The target is a DUF2116 family Zn-ribbon domain-containing protein from Bacteroidota.

Target sequence: MTASDNKTCLACGKTLKGRVDKKFCDDYCRNNYNNQQKAKGSHSSFVRNINNTLLKNRKILESLLPDAEETAKANKDKLQRLGFHFKYITHLYTTKTGKTYFYCYDYGYLPLEHDWFLIVKKKEE

Starting minibinder sequence: DNERMARILERLLEVAERLGAEEPARALRRLLEAYRSGREEEIEAALRAVPDIEFDYLLHQAEEGGDEEEVVRAFERYLRRQ

Predicted complex (target, then binder):
């Protein structure tokens, strides 16, 4: 006797009764399972973690830049206390004078002296 | 594209002159001359001589392809805070 003979619903985990080839309790469970598989197929846990970290970074930068200002400044300690992940960026832009802006989507930062950062929002095209 | 930047710089200079912002206006005149010449060493030198980091940022937004109208409005806000 093996555990492979014990059939459970792929969506909810309840024991299935009836035919051996039955996979779901009902159409509701089947639809939920299929929808979750589509979501998982397009958003692996690895990809989802990266996207969430980038979005968290963006929210932190956004919170530091008031709408009425074009830039703001923040120290590294403050960014670290807010949970900023410096290695998660979407892209960078290096200016003609060699300054490199690091972006999390439409918000970014420029390293300054003494562990300060200029916080910016990219103007849309 | 140097022609696009020159057009934007002309607009920024007009704003700076209207507001009486002399130091920004001088920097913009130098930048405009440099971009019209197309000489990269002159452009780089003019960029290094801008008044502050926010001025520098706004120029690089324009160069990165930022929307011209948003750049001009942001520059006017910057000047009014000076």
């Amino acid at each position: 006797m093996t555990a492979s003979d014990n059939k459970t619903c792929l969506a909810c985990g309840k024991t299935l009764k009836g035919r051996v080839d039955k996979k779901f309790c009902d159409d509701y469970c089947r639809n939920n399972y299929n929808n979750q598989q589509k979501a998982k197929g397009s958003h692996s846990s690895f990809v989802r973690n990266i996207n969430n970290t980038l979005l968290k970074n963006r929210k932190i930068l956004e919170s530091l830049l008031p709408d009425a200002e074009e830039t703001a400044k923040a120290n590294k300690d403050k960014l670290q206390r807010l949970g900023f992940h410096f290695k998660y960026i979407t892209h960078l832009y290096t200016t003609k004078t060699g300054k490199t802006y690091f972006y999390c989507y439409d918000y970014g930062y420029l390293p300054l002296e003494h562990d300060w950062f200029l916080i910016v929002k990219k103007k849309e095209e | 594209d140097n022609e696009r930047m020159a057009r934007i710089l002309e607009r920024l200079l007009e704003v700076a002159e209207r507001l009486g912002a002399e130091e920004p206006a001088r920097a913009l005149r130098r930048l405009l001359e440099a971009y019209r010449s197309g000489r990269e060493e002159e452009i780089e030198a003019a960029l290094r001589a801008v008044p502050d980091i926010e001025f520098d940022y706004l120029l690089h937004q324009a160069e990165e392809g930022g929307d011209e109208e948003e750049v001009v409005r942001a520059f006017e806000r910057y000047l009014r805070r000076q």

All structures and binding outcomes here come from computational prediction, and none has been measured.

Problem: What happens when the starting binder takes E to D at positions 54 and 64, A to K at position 74 and R to V at position 77?

Solution: The candidate ranks worse, so the start remains the working design. On binder helix 4, the shorter D64 loses the salt bridge to target K122, and on helix 5, V77 loses the one to target E70. These losses may outweigh D54's new hydrogen bond to target T71 and K74's new bridge to target E70.

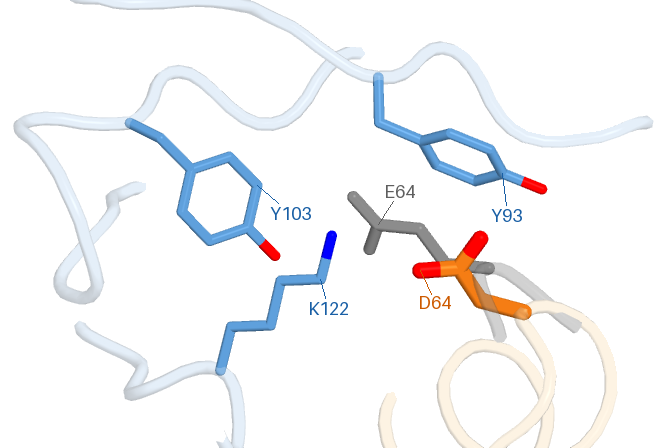
E to D at position 64 beside target Y93, Y103 and K122, with the old side chain gray, the new one orange and target residues blue. Dashes in these pictures mark polar contacts in a single prediction; the discussion ignores those that don't recur across predictions.

Problem: How about Y to Q at position 35, E to T at position 44, E to K at position 54 and E to W at position 64?

Solution: This is a poorer predicted binder. The large W64 ring spreads over target H91, Y93, Y103 and K122 but cannot keep the salt bridge, while binder K54 only grazes target T71. Broader contact need not mean a better design.

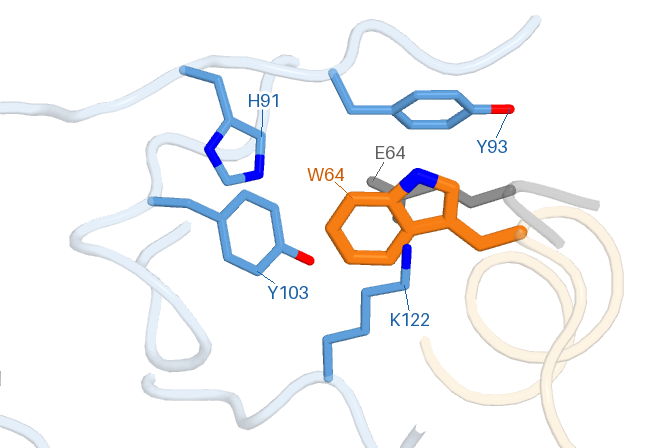
E to W at position 64, with target H91, Y93, Y103 and K122.

Problem: What follows from D to V at position 56 and A to L at position 74?

Solution: The pair is expected to reduce affinity greatly, and no reliable complex emerges. Binder D56 lies near target K99, and A74 rests against target E70. Larger or greasier side chains may suit these charged neighbors poorly, though there are no new contacts to confirm it.

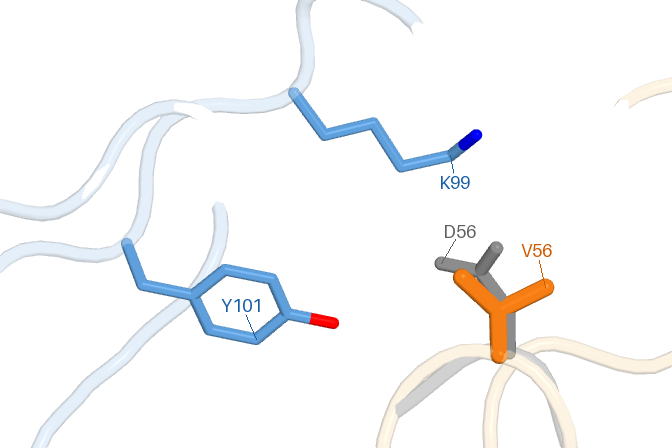
D to V at position 56, overlaid on the working design's pose near target K99 and Y101.

Problem: Take E to Q at positions 54 and 70, Y to I at position 57 and H to R at position 60. How does the candidate fare?

Solution: It ranks far worse, with no dependable placement on the target. In the working design, Y57 on helix 4 lies against target T71, Y101 and V120 and hydrogen-bonds to the backbone of target K121. Isoleucine has neither ring nor hydroxyl, a plausible cost, although the other edits may share the blame.

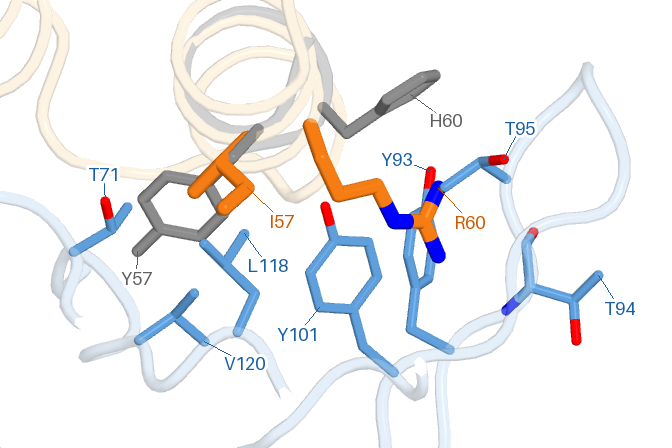
Y to I at position 57 and H to R at position 60, overlaid on the earlier pose near target T71, T95, Y101 and V120.

Problem: On binder helix 3, what do L to T at position 47 and R to T at position 48 do?

Solution: They make a poorer predicted binder. T47 still touches target T97 but leaves target K96, and T48 loses arginine's hydrogen bond to the target T97 backbone. Threonine seems too short to hold this loop as fully.

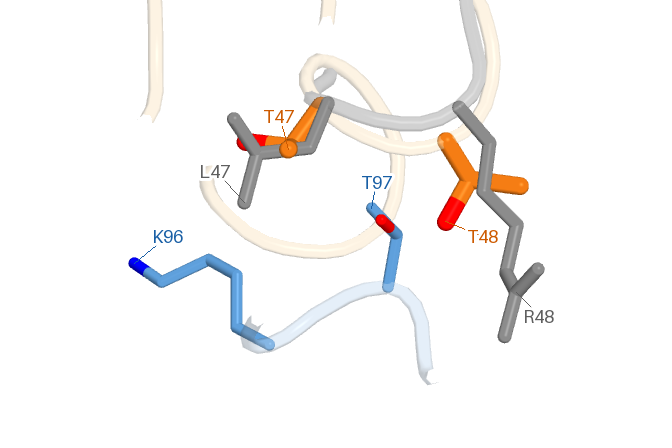
L to T at position 47 and R to T at position 48, beside target K96 and T97.

Problem: What comes of E to P at position 54 and G to D at position 66?

Solution: The candidate ranks much worse, and its binding mode is uncertain. Proline may distort helix 4 where it meets target T71, and aspartate in the binder's loop may repel target E124.

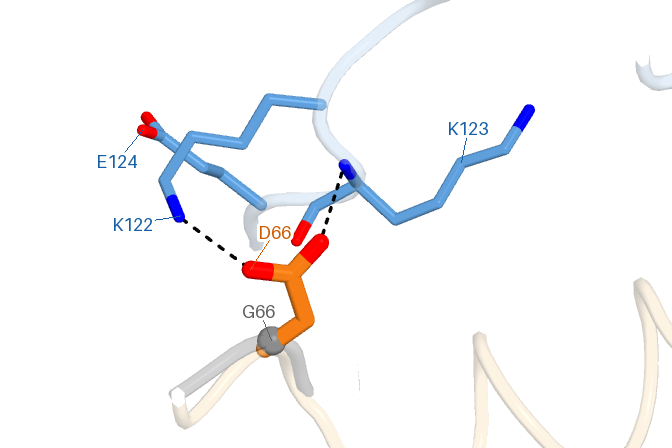
G to D at position 66, near target K122, K123 and E124.

Problem: And P to E at position 51 with G to R at position 66?

Solution: This ranks better and becomes the working design. Where glycine only brushes the target, R66 reaches from the loop to form a salt bridge with target E70 and lies along target K123, despite their like charges. Binder position 51 makes no lasting contact before or after, so arginine is the likelier contributor, though it is not tested alone.

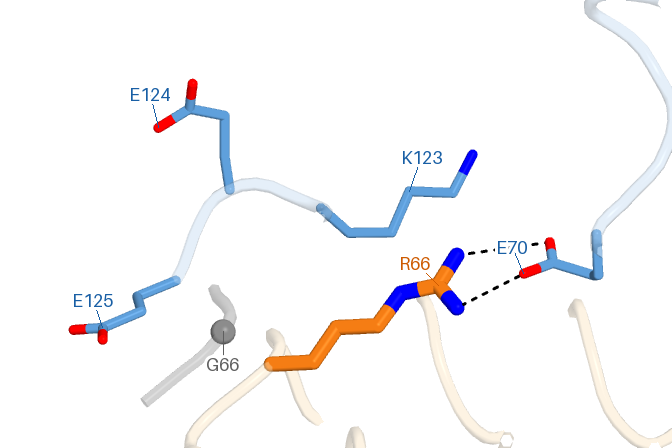
G to R at position 66, with target E70, K123, E124 and E125.

Problem: What is the effect of E to R at position 23 and E to F at position 64?

Solution: These edits are expected to reduce affinity. Binder position 23, on helix 2, stays off the interface. F64 still leans on target Y93 but cannot accept the hydrogen bond that glutamate takes from it, which may account for the decline.

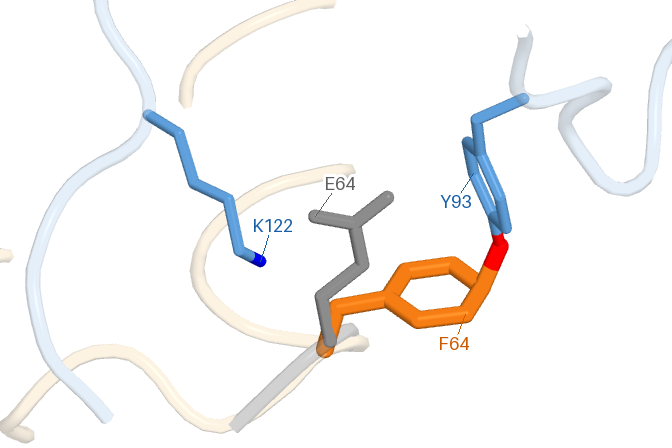
E to F at position 64, beside target Y93 and K122.

Problem: Consider R to A at position 48, G to S at position 65, R to N at position 77 and R to T at position 81. What results?

Solution: The result is a far poorer predicted binder. Helix 5 gives up its salt bridges to target E69 and E70, binder R66 also lets go of target E70, and A48 cannot hydrogen-bond to target T97. The target's acidic loop appears to favor long, positive partners.

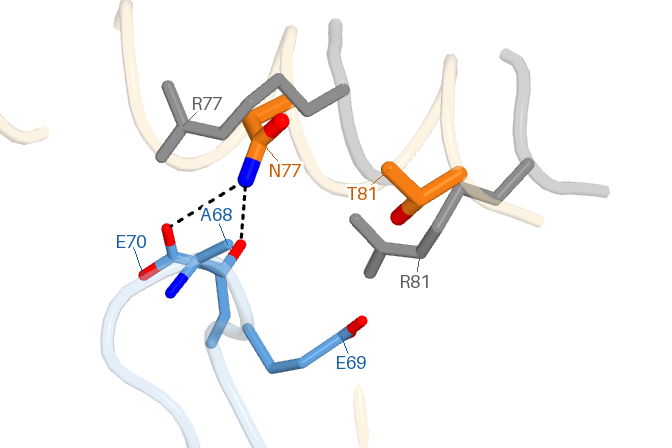
R to N at position 77 and R to T at position 81, with target A68, E69 and E70.

Problem: Where do E to R at position 23, I to P at position 53, L to F at position 58 and E to D at position 70 lead?

Solution: The candidate ranks worse. Binder I53 nestles among target strand residues K99, L110, L112 and L118, whereas proline reaches only L112. Binder F58 touches target E70 as leucine does, so lost hydrophobic packing at position 53 is a reasonable suspect.

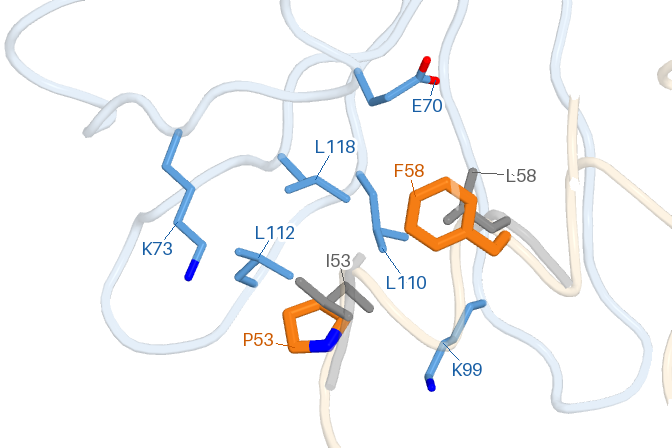
I to P at position 53 and L to F at position 58, with target E70, K99, L110, L112 and L118.

Problem: What about R to T at position 48, Y to M at position 57, H to R at position 60 and E to L at position 64?

Solution: Predicted affinity falls sharply, and no trustworthy complex forms. The edits remove side chains that hydrogen-bond to target Y93 and to the backbone at target T97 and K121, perhaps releasing too many anchors together.

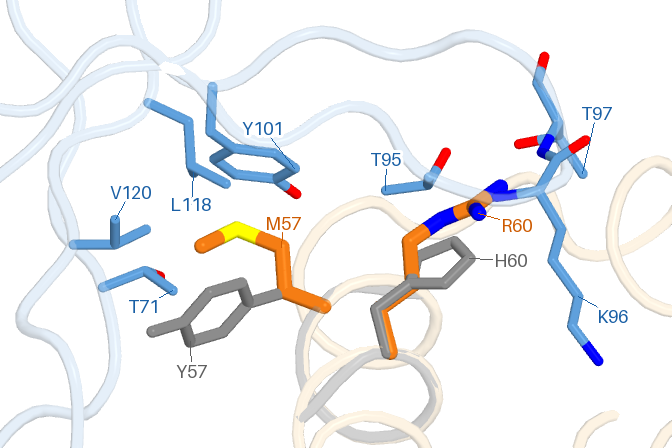
Y to M at position 57 and H to R at position 60, overlaid on the earlier pose near target T71, T95, Y101 and V120.

Problem: How does the binder respond to R to E at position 48 and Y to Q at position 78?

Solution: It ranks worse. E48 stays against target T97 but cannot donate arginine's hydrogen bond to the backbone. Binder position 78 has no regular target contact, so any effect there is probably indirect.

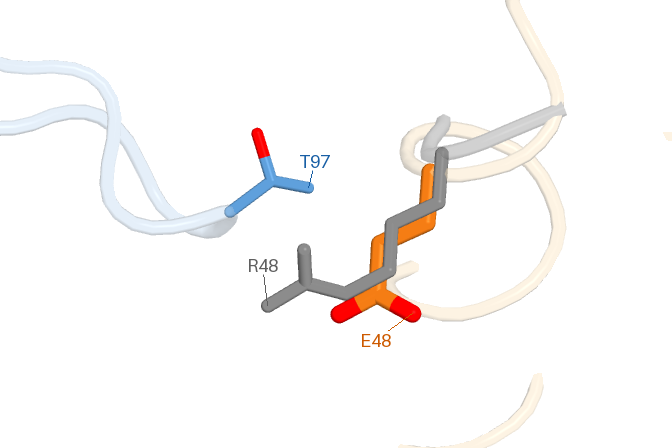
R to E at position 48, beside target T97.

Problem: What do H to L at position 60 and R to K at position 81 bring?

Solution: They give a better predicted binder, and both are carried forward. On helix 4, histidine meets only target T95, while L60 fits against target Y93, T95 and Y101, whose rings and methyl group plausibly suit a nonpolar partner. K81 preserves the salt bridge to target E69, which points toward leucine without isolating it.

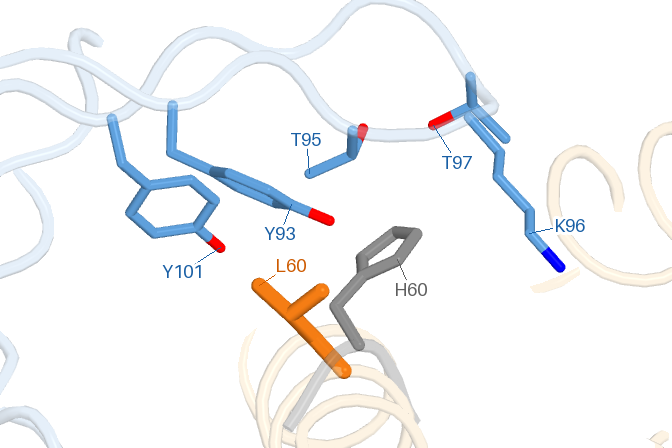
H to L at position 60, among target Y93, T95 and Y101.

Problem: Try E to N at position 54, D to Y at position 56, Q to D at position 61 and K to N at position 81. What happens?

Solution: The candidate ranks far worse and cannot be placed with confidence. Neutral N81 cannot keep the salt bridge to target E69, and bulky Y56 may crowd target K99 and Y101, but the cause remains conjecture.

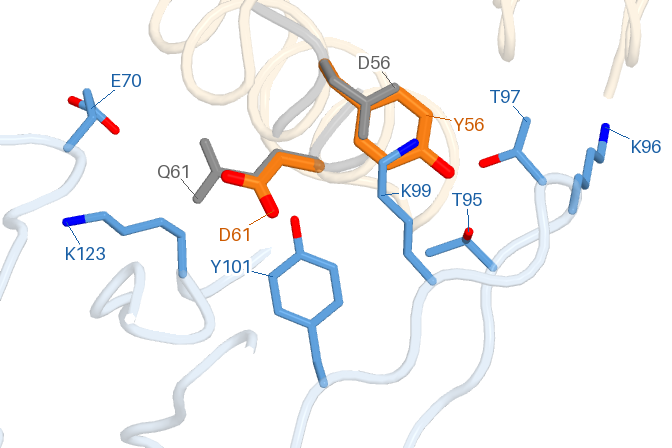
D to Y at position 56 and Q to D at position 61, overlaid on the earlier pose near target E70, K99, Y101 and K123.

Problem: How do E to T at position 44 and E to F at position 64 compare with the working design?

Solution: The ranking is about unchanged, and neither edit is kept. Binder position 44 skims target K96 and T97 either way. F64 stays on target Y93 without the salt bridge to target K122, and binder R48 leaves target T97. The contacts do not explain why these losses are tolerated.

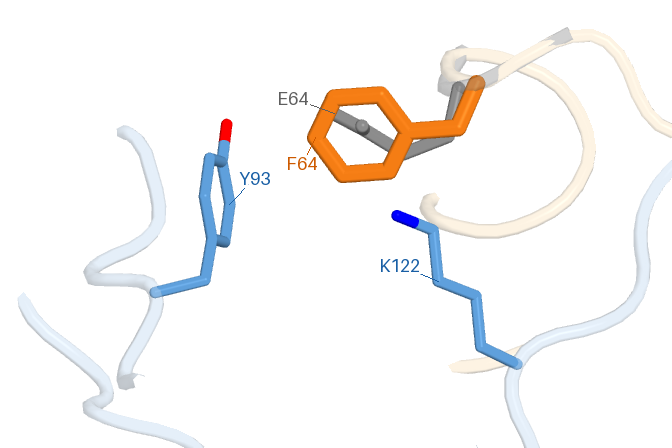
E to F at position 64, with target Y93 and K122.

Problem: What follows from E to P at position 44 and I to L at position 53?

Solution: This is a much poorer predicted binder. L53 has none of isoleucine's contacts with target K99, L110 and L118, and binder R48 and E54 lose their hydrogen bonds to the target. Either proline within helix 3 or leucine's different branching could be shifting the binder.

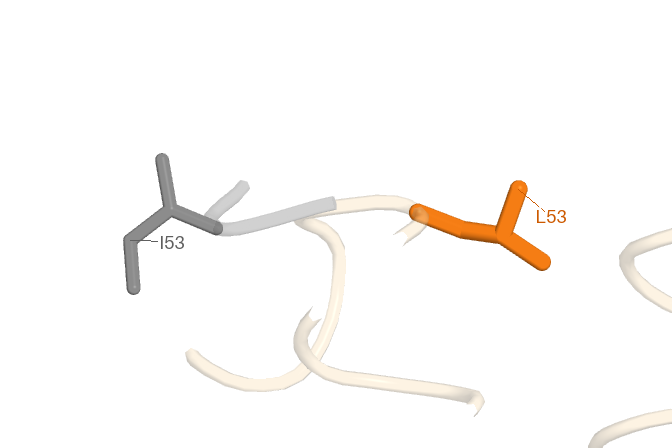
I to L at position 53, with the old binder overlaid on the new pose and no target residue near enough to draw.

Problem: What comes of E to R at position 22, L to I at position 58, E to D at position 63 and E to Q at position 64?

Solution: The set is expected to enhance affinity and joins the working design. I58 still touches target E70, D63 retains the salt bridge to target K96, and R22 stays off the interface. Q64 loosens its hold on target Y93 and K122, while binder Q61 gains a hydrogen bond to the target K121 backbone and binder E54 settles against target E70. Helix 4 may sit more snugly, but no single edit can take the credit.

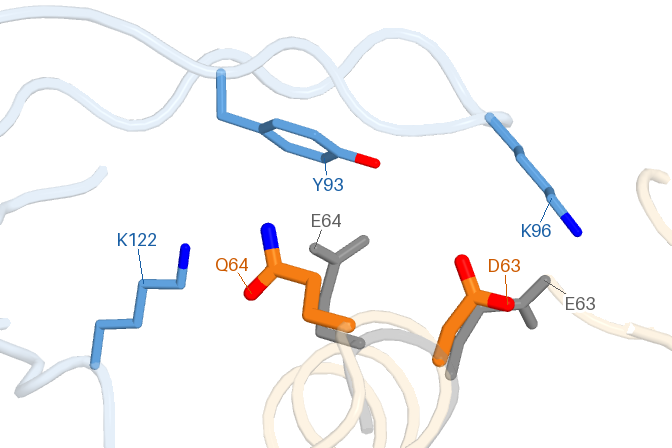
E to Q at position 64 and E to D at position 63, near target Y93, K96 and K122.

Problem: How about E to Q at position 54, L to Y at position 60, R to W at position 66 and E to L at position 70?

Solution: The candidate ranks much worse. Y60 adds a hydrogen bond to target Y103, W66 lies along target K121 to K123, and L70 meets target E125. Yet binder R66's bridge to target E70 and Q61's bond to the target K121 backbone disappear. Those may matter more, though the contacts hardly explain so large a drop.

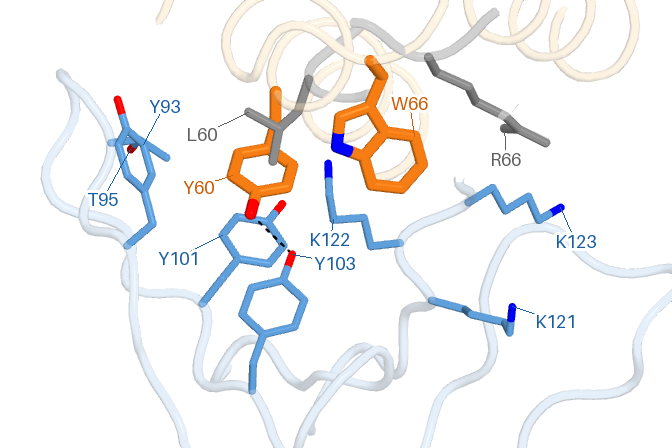
L to Y at position 60 and R to W at position 66, with target Y93, Y101, Y103 and K121 to K123.

Problem: What do E to Q at position 40, E to P at position 44, Y to G at position 57 and R to G at position 77 do?

Solution: They are expected to reduce affinity severely, leaving no credible bound arrangement. The glycines remove the ring that rests on target T71, Y101 and V120 and a salt bridge to target E70. Glycine and proline may also destabilize the binder's helices.

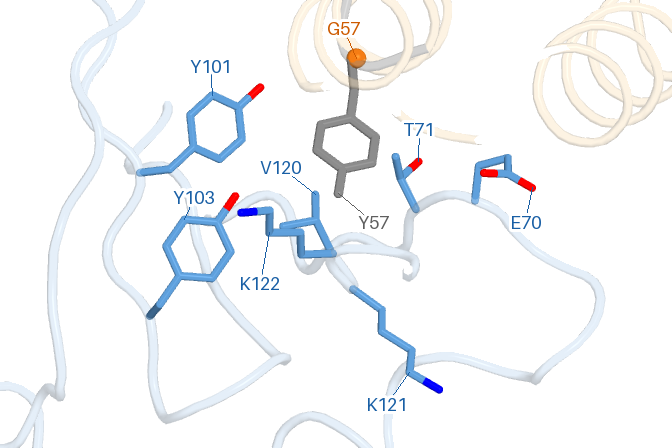
Y to G at position 57, overlaid on the earlier pose near target T71, Y101, V120 and K121.

The best design carries R22, E51, I58, L60, D63, Q64, R66 and K81. It ranks far better than the start, with a confidently predicted interface.

Final sequence: DNERMARILERLLEVAERLGAREPARALRRLLEAYRSGREEEIEAALRAVEDIEFDYILLQADQGRDEEEVVRAFERYLRKQ

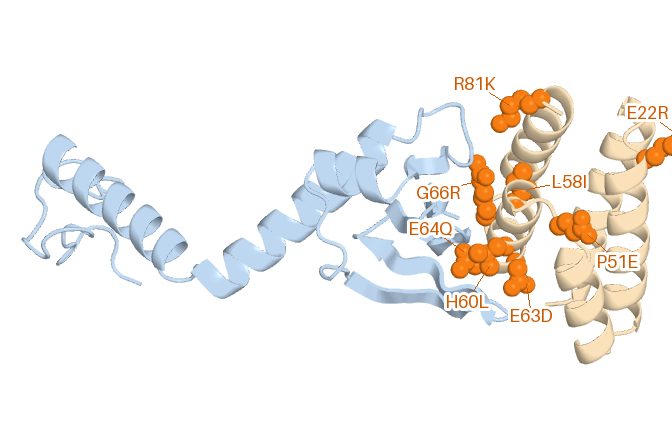
The final complex, with the target pale blue, the binder pale orange and side chains that differ from the start as orange spheres.

For this target, the predictions favor a helix 4 that lays hydrophobic side chains on the strands: I53 against target L110 and L118, L60 against target Y93, T95 and Y101, and Y57 against target T71, Y101 and V120, with a hydrogen bond to the K121 backbone.

Around that core, they favor long positive side chains at binder positions 66, 77 and 81 facing target E69 and E70. The best design also keeps an acid at position 63 for target K96, with R48 and Q61 bonded to the target backbone. Binder position 64 depends more on context, and its salt bridge appears dispensable.

Since every candidate combines edits, the cautions are inferences: avoid proline or glycine in the contacting helices, avoid replacing binder I53 or Y57, and avoid trading the salt bridges to the target's acidic loop for extra bulk.